# Tuning a helical minibinder against a Crp/Fnr family regulator

The target, a Crp/Fnr family transcriptional regulator from Holdemanella (possibly a single domain of it): MNRKLFSKFLSENKELRDYIDAYYRKKLSEAIYRQQLMTMNGKNGAVCAFIYYLVGLFGREVKKGIFIDLQVTNDDIAGFCGVSTRNSVNRILRGLRQQGVITMVYHKILVLDVDYLKRYV

The starting binder, a 74-residue minibinder: MSIQEEARALVRLAMRAAENPENLEAALEVLEELLEEFLDIAASGEYSDEDDRVVKEILEAEDKVRAKIRRARQ

Co-folded model of the target and the binder:
Amino acid sequence: MNRKLFSKFLSENKELRDYIDAYYRKKLSEAIYRQQLMTMNGKNGAVCAFIYYLVGLFGREVKKGIFIDLQVTNDDIAGFCGVSTRNSVNRILRGLRQQGVITMVYHKILVLDVDYLKRYV
Amino acid sequence: MSIQEEARALVRLAMRAAENPENLEAALEVLEELLEEFLDIAASGEYSDEDDRVVKEILEAEDKVRAKIRRARQ
Repeated sequence: MNRKLFSKFLSENKELRDYIDAYYRKKLSEAIYRQQLMTMNGKNGAVCAFIYYLVGLFGREVKKGIFIDLQVTNDDIAGFCGVSTRNSVNRILRGLRQQGVITMVYHKILVLDVDYLKRYV
Repeated sequence: MSIQEEARALVRLAMRAAENPENLEAALEVLEELLEEFLDIAASGEYSDEDDRVVKEILEAEDKVRAKIRRARQ
């Protein structure tokens, strides 16, 4: 399915969006997928790849970039990426903010530089 | 009037408009445009705690209007 068309279906059908979100969240937390991300890119790369994946599912194009319309915590990111501590996630996110790749808006991520994240996918 | 006070006034106006099903799409468009203004501020690095509180109100209003649109389509 074309990703843009799929995202449009999700925005137009909450029940399907909720089902797909639960399915992908479960798959994203699978040990095999987490291990593959860590093997390829390390902790920094795994966090970037996860954020880019969220862009595809919950991303909303805005003037300054892509707003991920999903409340996500450092614990959620750590759990998905298999990162052992919240401190590692916090430090990685702070680095991305300082580099101008992302910013935080009420517990949600605004991606300013999607191309940076693509390097880890 | 500050940008935050203007935004909260627009949220109230959008929610009042959303009481009429004929205005639901227009109300959502107002809220989406308002959110974009605050996302621009956040991207510039001058984003305050007061701006963050306004964004919370905008996002909550968007959720309510979208829920109303979903019910109206049933």

The site is a patch of strands and loops on the target. The strands supply Arg60, Phe67, Thr103, Met104, Val105, Lys108 and Leu110, and the loops add Val62, Lys63, Lys64, Asp69, Tyr106 and Leu112. The binder faces this mix of hydrophobic and charged side chains with its second and third helices and the loop between them.

Each mutant is built on the best design so far, called the parent, and compared with it. All structures and outcomes here are computed predictions, unverified by experiment.

## 1. Alanine in place of Leu59

Predicted affinity falls with alanine in place of Leu59. In the parent, this leucine on the binder's third helix rests against the target's Phe67, Tyr106 and Lys108. With alanine, the model no longer settles on a reliable binding arrangement. A lone methyl group is probably too short to span those side chains, so the parent keeps its leucine.

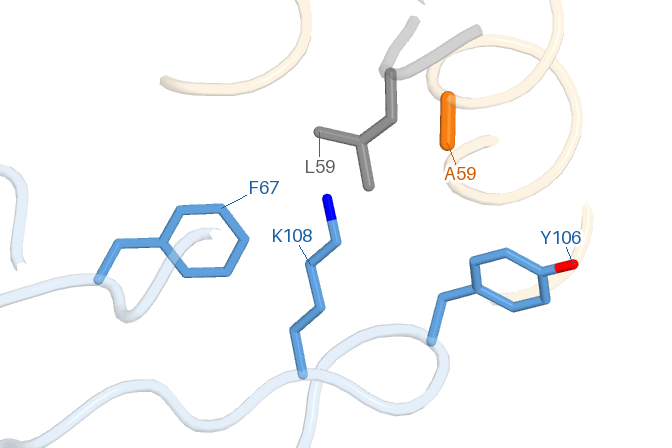
Alanine in place of Leu59 beside Phe67, Tyr106 and Lys108, with the old side chain in gray, the new one in orange and target residues in blue. Throughout, dashed lines are the polar contacts of just the one model drawn; the text counts only contacts that most of the models share.

## 2. Alanine in place of Val55

When alanine goes in place of Val55, modelled binding holds steady. The valine, one turn from Leu59, packs against the target's Val105, whereas alanine only grazes it. That snug contact appears to be dispensable, but trimming it gains nothing, and valine stays.

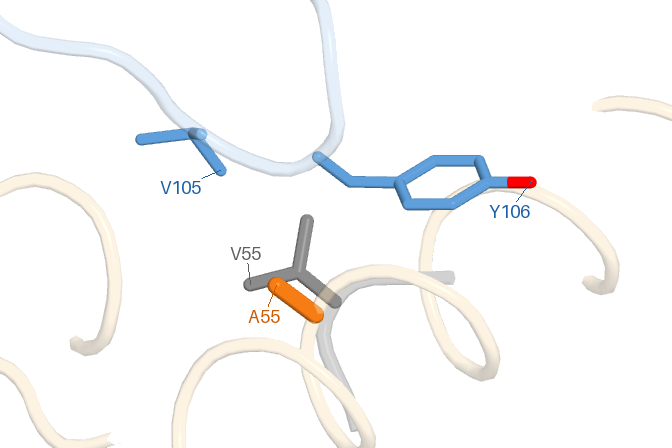
Alanine in place of Val55, with the target's Val105 and Tyr106.

## 3. Glutamate in place of Ala9

Putting glutamate in place of Ala9 improves the binder's predicted grip. Position 9 lies on the first helix, and neither side chain makes a lasting contact with the target. Elsewhere, the binder's Glu36 actually loses its packing and backbone hydrogen bond with the target's Lys63. The contacts do not explain the gain, but this mutant becomes the parent.

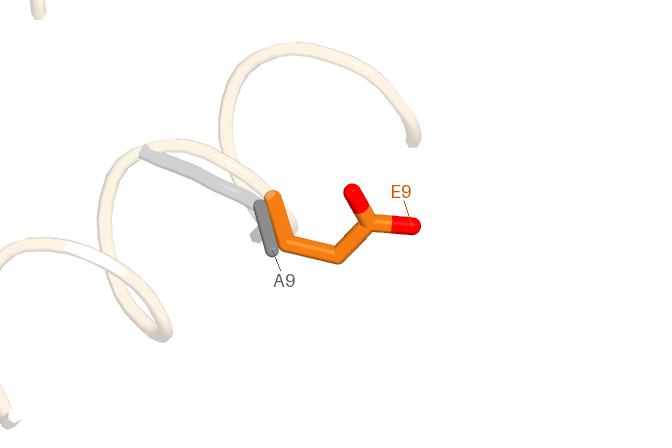
Glutamate in place of Ala9, with no target residue close enough to draw.

## 4. Mutations at Leu39, Tyr47, Leu59 and Glu62

This mutant has alanine in place of Leu39, serine in place of Tyr47, aspartate in place of Leu59 and valine in place of Glu62. Its expected affinity is severely compromised, and no dependable complex emerges.

In the parent, Leu39 on the second helix covers the target's Val62, Phe67 and Val105, while the loop residue Tyr47 brushes Met104, Val105 and Tyr106. Leu59 holds its aromatic neighbours, and Glu62 forms a salt bridge with the target's Arg60. Losing both leucines and the salt bridge is plausibly too much, though the blame cannot be divided. All four mutations are dropped.

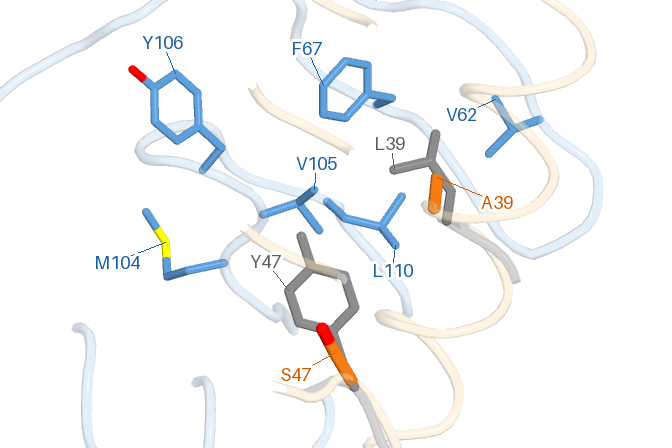
Alanine in place of Leu39 and serine in place of Tyr47, overlaid on the parent's pose near the target's Val62, Phe67, Val105 and Tyr106.

## 5. Glycine in place of Leu39

With glycine in place of Leu39, predicted binding declines sharply. The leucine reaches across the target's Val62, Phe67 and Val105, and without it the binder cannot be placed with confidence. Glycine offers nothing to cover this hydrophobic cluster and also tends to destabilize helices. Either could account for the loss, and leucine stays.

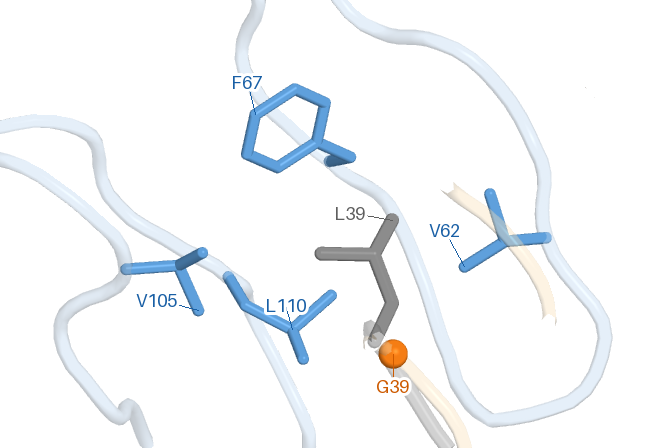
Glycine in place of Leu39, laid onto the parent's pose with the target's Val62, Phe67, Val105 and Leu110.

## 6. Lysine in place of Leu59

Placing lysine in place of Leu59 loosens the modelled grip. The lysine still packs against the target's Tyr106 and forms a salt bridge with Asp69, but it gives up Phe67 and brings a positive charge close to Lys108. Other binder contacts shift too: Asp40 moves its packing from the target's Lys64 to Lys63, and Val55 picks up Tyr106.

The salt bridge seems a poor trade for the hydrophobic fit. Both alanine and lysine fall short here, which suggests that position 59 needs reach and nonpolar character together. The parent is unchanged.

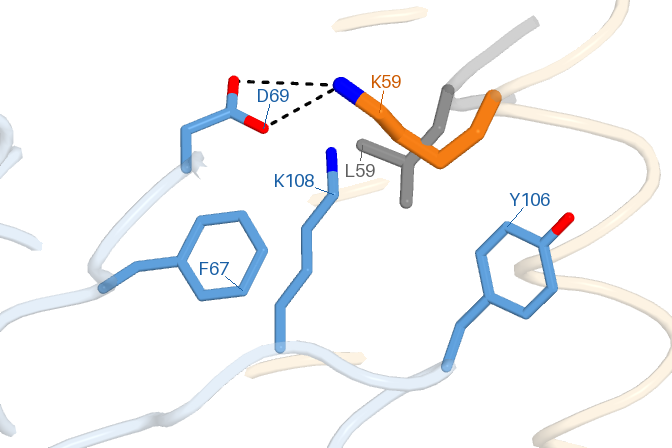
Lysine in place of Leu59, among the target's Phe67, Asp69, Tyr106 and Lys108.

## 7. Serine in place of Asp40

Computed affinity improves with serine in place of Asp40. In the parent, this second-helix aspartate forms a salt bridge with the target's Lys63 and packs against Lys64. Serine keeps only the Lys64 contact, but the binder's Glu36 regains its packing and backbone hydrogen bond with Lys63.

A smaller, neutral side chain may let the target's loop settle against Glu36, and an exposed salt bridge is often worth little in water. Ser40 is carried forward.

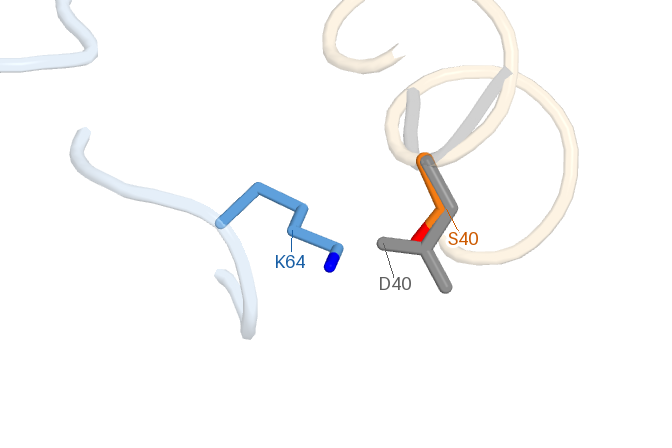
Serine in place of Asp40 next to the target's Lys64, with the old binder laid onto the new pose.

## 8. Leucine in place of Asp52

When leucine is introduced in place of Asp52, predicted binding drops steeply. The aspartate, early in the third helix, lies against the target's Tyr106 and hydrogen-bonds to its backbone. The mutant has no convincing docked position. Leucine might look like a good partner for an aromatic ring, but its side chain cannot hydrogen-bond, and that bond probably helps fix the helix in place. Aspartate stays.

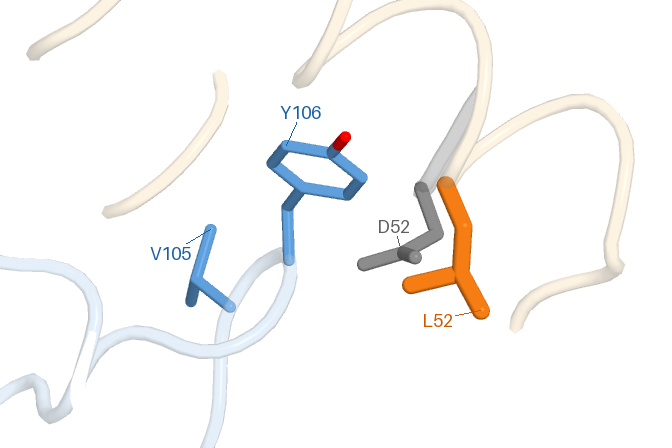
Leucine in place of Asp52, overlaid on the parent's pose with the target's Val105 and Tyr106.

## 9. Mutations at Leu35, Lys56, Glu62 and Arg70

Phenylalanine in place of Leu35, leucine in place of Lys56, and isoleucine in place of both Glu62 and Arg70 together greatly weaken the expected grip. In the parent, Leu35 meets the target's Phe67, Lys56 leans on Tyr106 and Glu62 pairs with Arg60, while Arg70 has no stable partner on the target.

The mutant's placement is too uncertain to read. Crowding at Phe67 or the lost salt bridge could be responsible, but neither is tested alone. None of these mutations is kept.

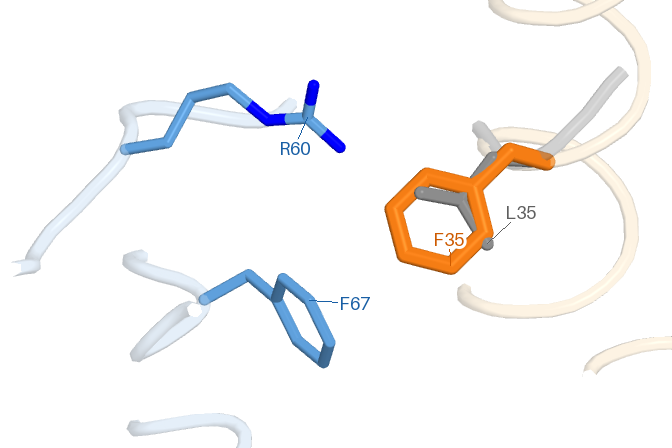
Phenylalanine in place of Leu35, with the target's Arg60 and Phe67.

## 10. Alanine in place of Glu32

Predicted affinity is essentially unaltered with alanine in place of Glu32. Both side chains only skim the target's Arg60 from the second helix. The glutamate forms no salt bridge despite the opposite charge nearby, which may be why removing it costs so little. The parent stays as it is.

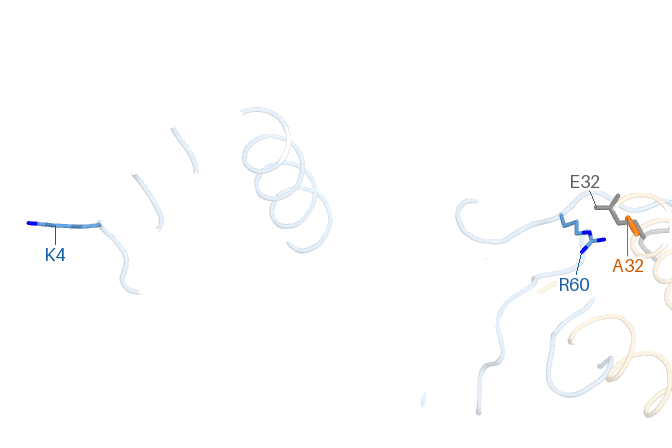
Alanine in place of Glu32, near the target's Lys4 and Arg60.

## 11. Arginine in place of Glu36

Once arginine stands in place of Glu36, modelled binding falls dramatically. The glutamate nestles against the target's Val62 and Lys63 and hydrogen-bonds to the Lys63 backbone, whereas the mutant finds no trustworthy pose. A carboxylate can accept a hydrogen bond from a backbone NH, which arginine's side chain cannot do. Arginine also brings a positive charge to a loop carrying Lys63 and Lys64. Both effects likely count against it, and it is discarded.

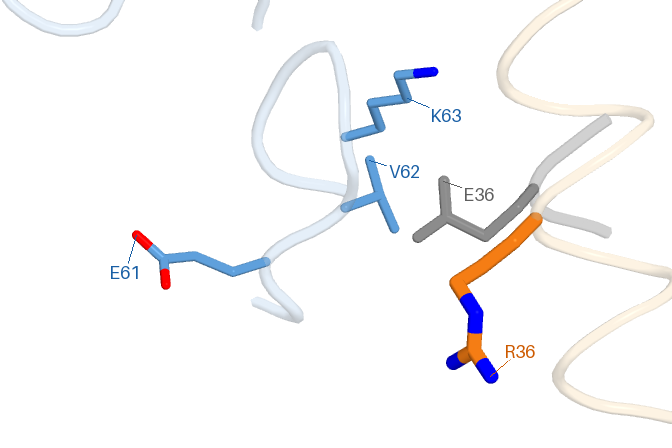
Arginine in place of Glu36, beside the target's Glu61, Val62 and Lys63.

## 12. Glycine in place of Ala43

Substituting glycine in place of Ala43 badly loosens the predicted grip. The alanine, on the second helix, packs against the target's Lys64, and no reliable complex is found without it. That is a large effect for one methyl group, so glycine may be weakening the helix as well as removing the contact. Alanine is retained.

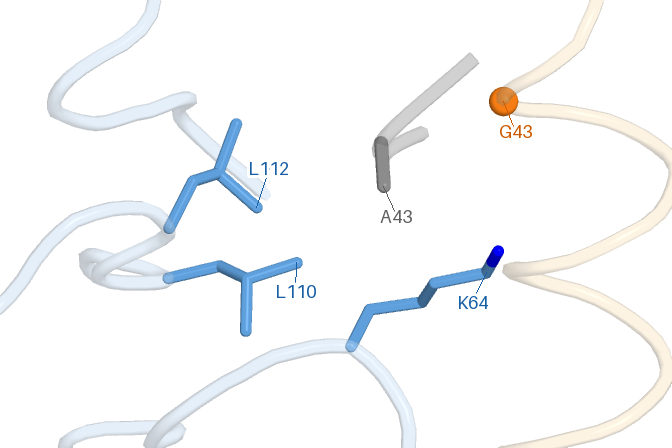
Glycine in place of Ala43, laid onto the parent's pose with the target's Lys64, Leu110 and Leu112.

## 13. Mutations at Ala42, Leu59, Arg66 and Arg70

Here the binder gets serine in place of Ala42, methionine in place of Leu59, glutamine in place of Arg66 and glutamate in place of Arg70. Computed affinity is far lower, and the docking becomes uncertain.

In the parent, Ala42 lightly touches the target's Thr103 and Val105, and Leu59 sits against Phe67 and Lys108. Arg66 lies near the like-charged Arg60, and Arg70 makes no persistent contact. Methionine is usually a mild replacement for leucine, and glutamine should ease the repulsion, so the contacts offer no clear culprit. The whole set is dropped.

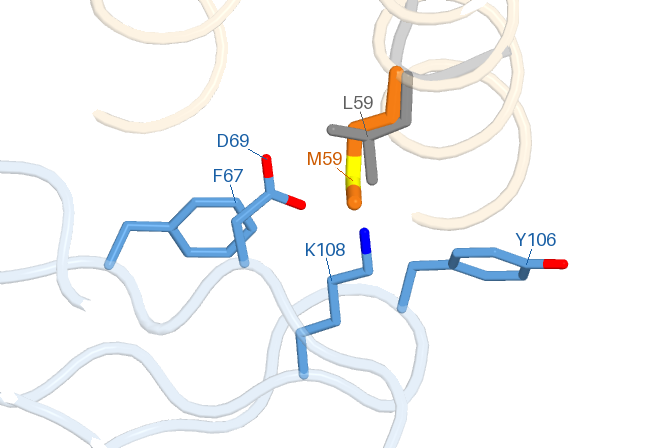
Methionine in place of Leu59, overlaid on the parent's pose with the target's Phe67, Asp69, Tyr106 and Lys108.

## 14. Histidine in place of Ala42

When histidine goes in place of Ala42, predicted binding declines heavily. The alanine makes only glancing contact with the target's Thr103 and Val105, which might suggest room to grow. Yet the mutant yields no credible binding arrangement. The gap may be too tight or too nonpolar for an imidazole ring, and the parent keeps alanine.

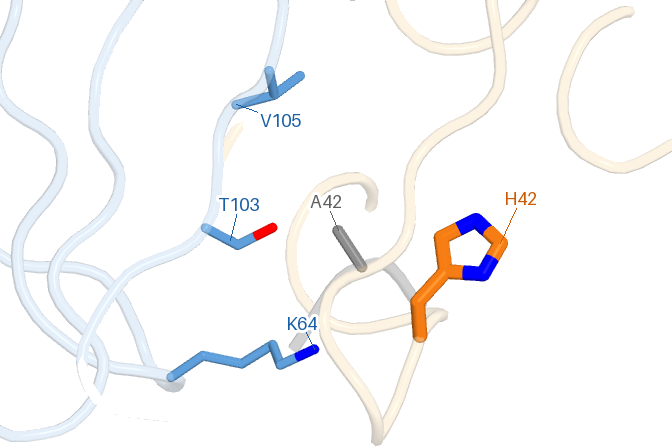
Histidine in place of Ala42, with the target's Lys64, Thr103 and Val105.

## 15. Aspartate in place of Glu36

Putting aspartate in place of Glu36 tightens the modelled grip. The contacts are the same as before: packing against the target's Val62 and Lys63, and a hydrogen bond to the Lys63 backbone. Aspartate is one methylene shorter, so it may make that bond with less flexibility to give up. Taken with the arginine mutant, this points to a short acidic side chain at position 36. Asp36 joins the parent.

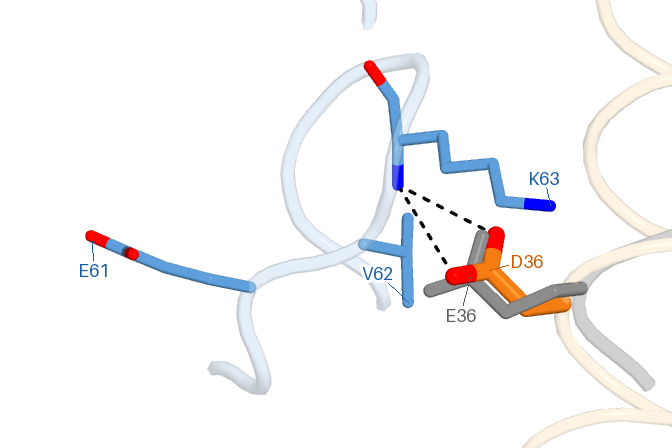
Aspartate in place of Glu36, beside the target's Glu61, Val62 and Lys63.

## 16. Asparagine in place of Gln74

Expected affinity is about the same with asparagine in place of Gln74. This is the binder's C-terminal residue, and neither amide holds a steady contact with the target, so little change is unsurprising. The parent keeps glutamine.

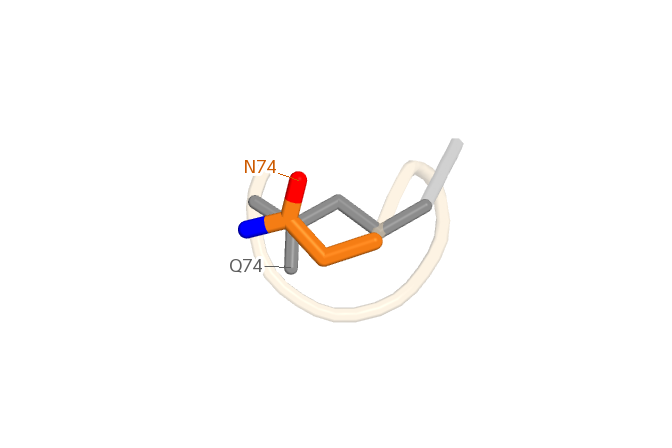
Asparagine in place of Gln74, with no target residue near enough to show.

## 17. Glutamine in place of Leu39

With glutamine in place of Leu39, predicted binding deteriorates sharply. Leucine's packing on the target's Val62, Phe67 and Val105 gives way to a complex the model cannot pin down. Unlike glycine, glutamine is roughly leucine's size and is comfortable in a helix, so hydrophobicity looks like the ingredient both lack. Burying an amide among nonpolar side chains is costly. Leucine stays.

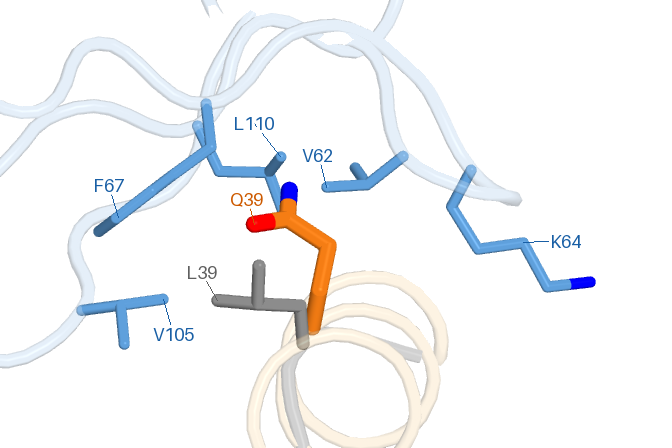
Glutamine in place of Leu39, laid onto the parent's pose with the target's Val62, Lys64, Phe67, Val105 and Leu110.

## 18. Mutations at Leu34, Arg70, Ala72 and Gln74

Combining valine in place of Leu34, phenylalanine in place of Arg70, valine in place of Ala72 and asparagine in place of Gln74 improves the predicted grip. Position 34 is on the second helix and the others are near the C-terminus. None steadily contacts the target before or after.

The new interaction appears elsewhere, as a salt bridge between the binder's Arg66 and the target's Asp69. A small adjustment of the third helix could be behind it. Asn74 made little difference alone, and the other mutations are not separated, so none can claim the credit. All four are kept.

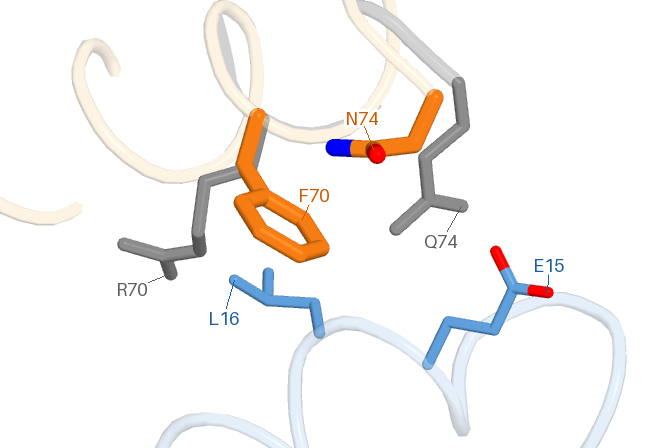
Phenylalanine in place of Arg70 and asparagine in place of Gln74, with the target's Glu15 and Leu16 and the old binder laid onto the new pose.

## The best design

Mutant 18 is the best overall. It is predicted to bind far better than the starting design, and its interface is modelled with confidence. It carries Glu9, Val34, Asp36, Ser40, Phe70, Val72 and Asn74.

Its sequence: MSIQEEARELVRLAMRAAENPENLEAALEVLEEVLDEFLSIAASGEYSDEDDRVVKEILEAEDKVRAKIFRVRN

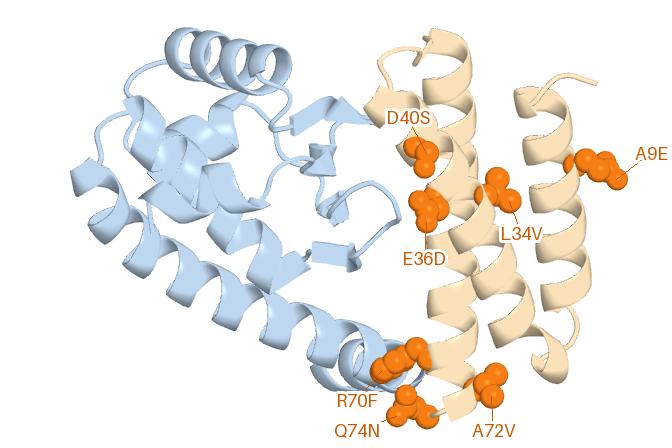
The final complex, with the target in pale blue, the binder in pale orange and the side chains that differ from the start as orange spheres.

## What this target wants from a binder

The predictions favor a hydrophobic centre built around the target's Phe67. The binder's Leu39 covers Val62, Phe67 and Val105, and Leu59 spans Phe67, Tyr106 and Lys108. Both positions appear to need a sizeable nonpolar side chain. Leu35, Tyr47, Val55 and Lys56 add surrounding contacts, although position 55 tolerates alanine.

On either side, the predictions favor short acidic residues that hydrogen-bond to the target's backbone: Asp36 to Lys63, and Asp52 to Tyr106. Small side chains suit the second helix where it passes the target, with serine at 40 and alanine at 42 and 43. The best design also pairs the binder's Glu62 with the target's Arg60, and Arg66 with Asp69, though neither salt bridge is tested in isolation.

The changes to avoid, by these predictions, are shrinking either central leucine or making it polar, putting a positive charge at 36, making 52 hydrophobic, crowding 42 with a ring, and placing glycine at 39 or 43. An extra salt bridge is no guarantee of better predicted binding, especially if it comes at the expense of packing on Phe67.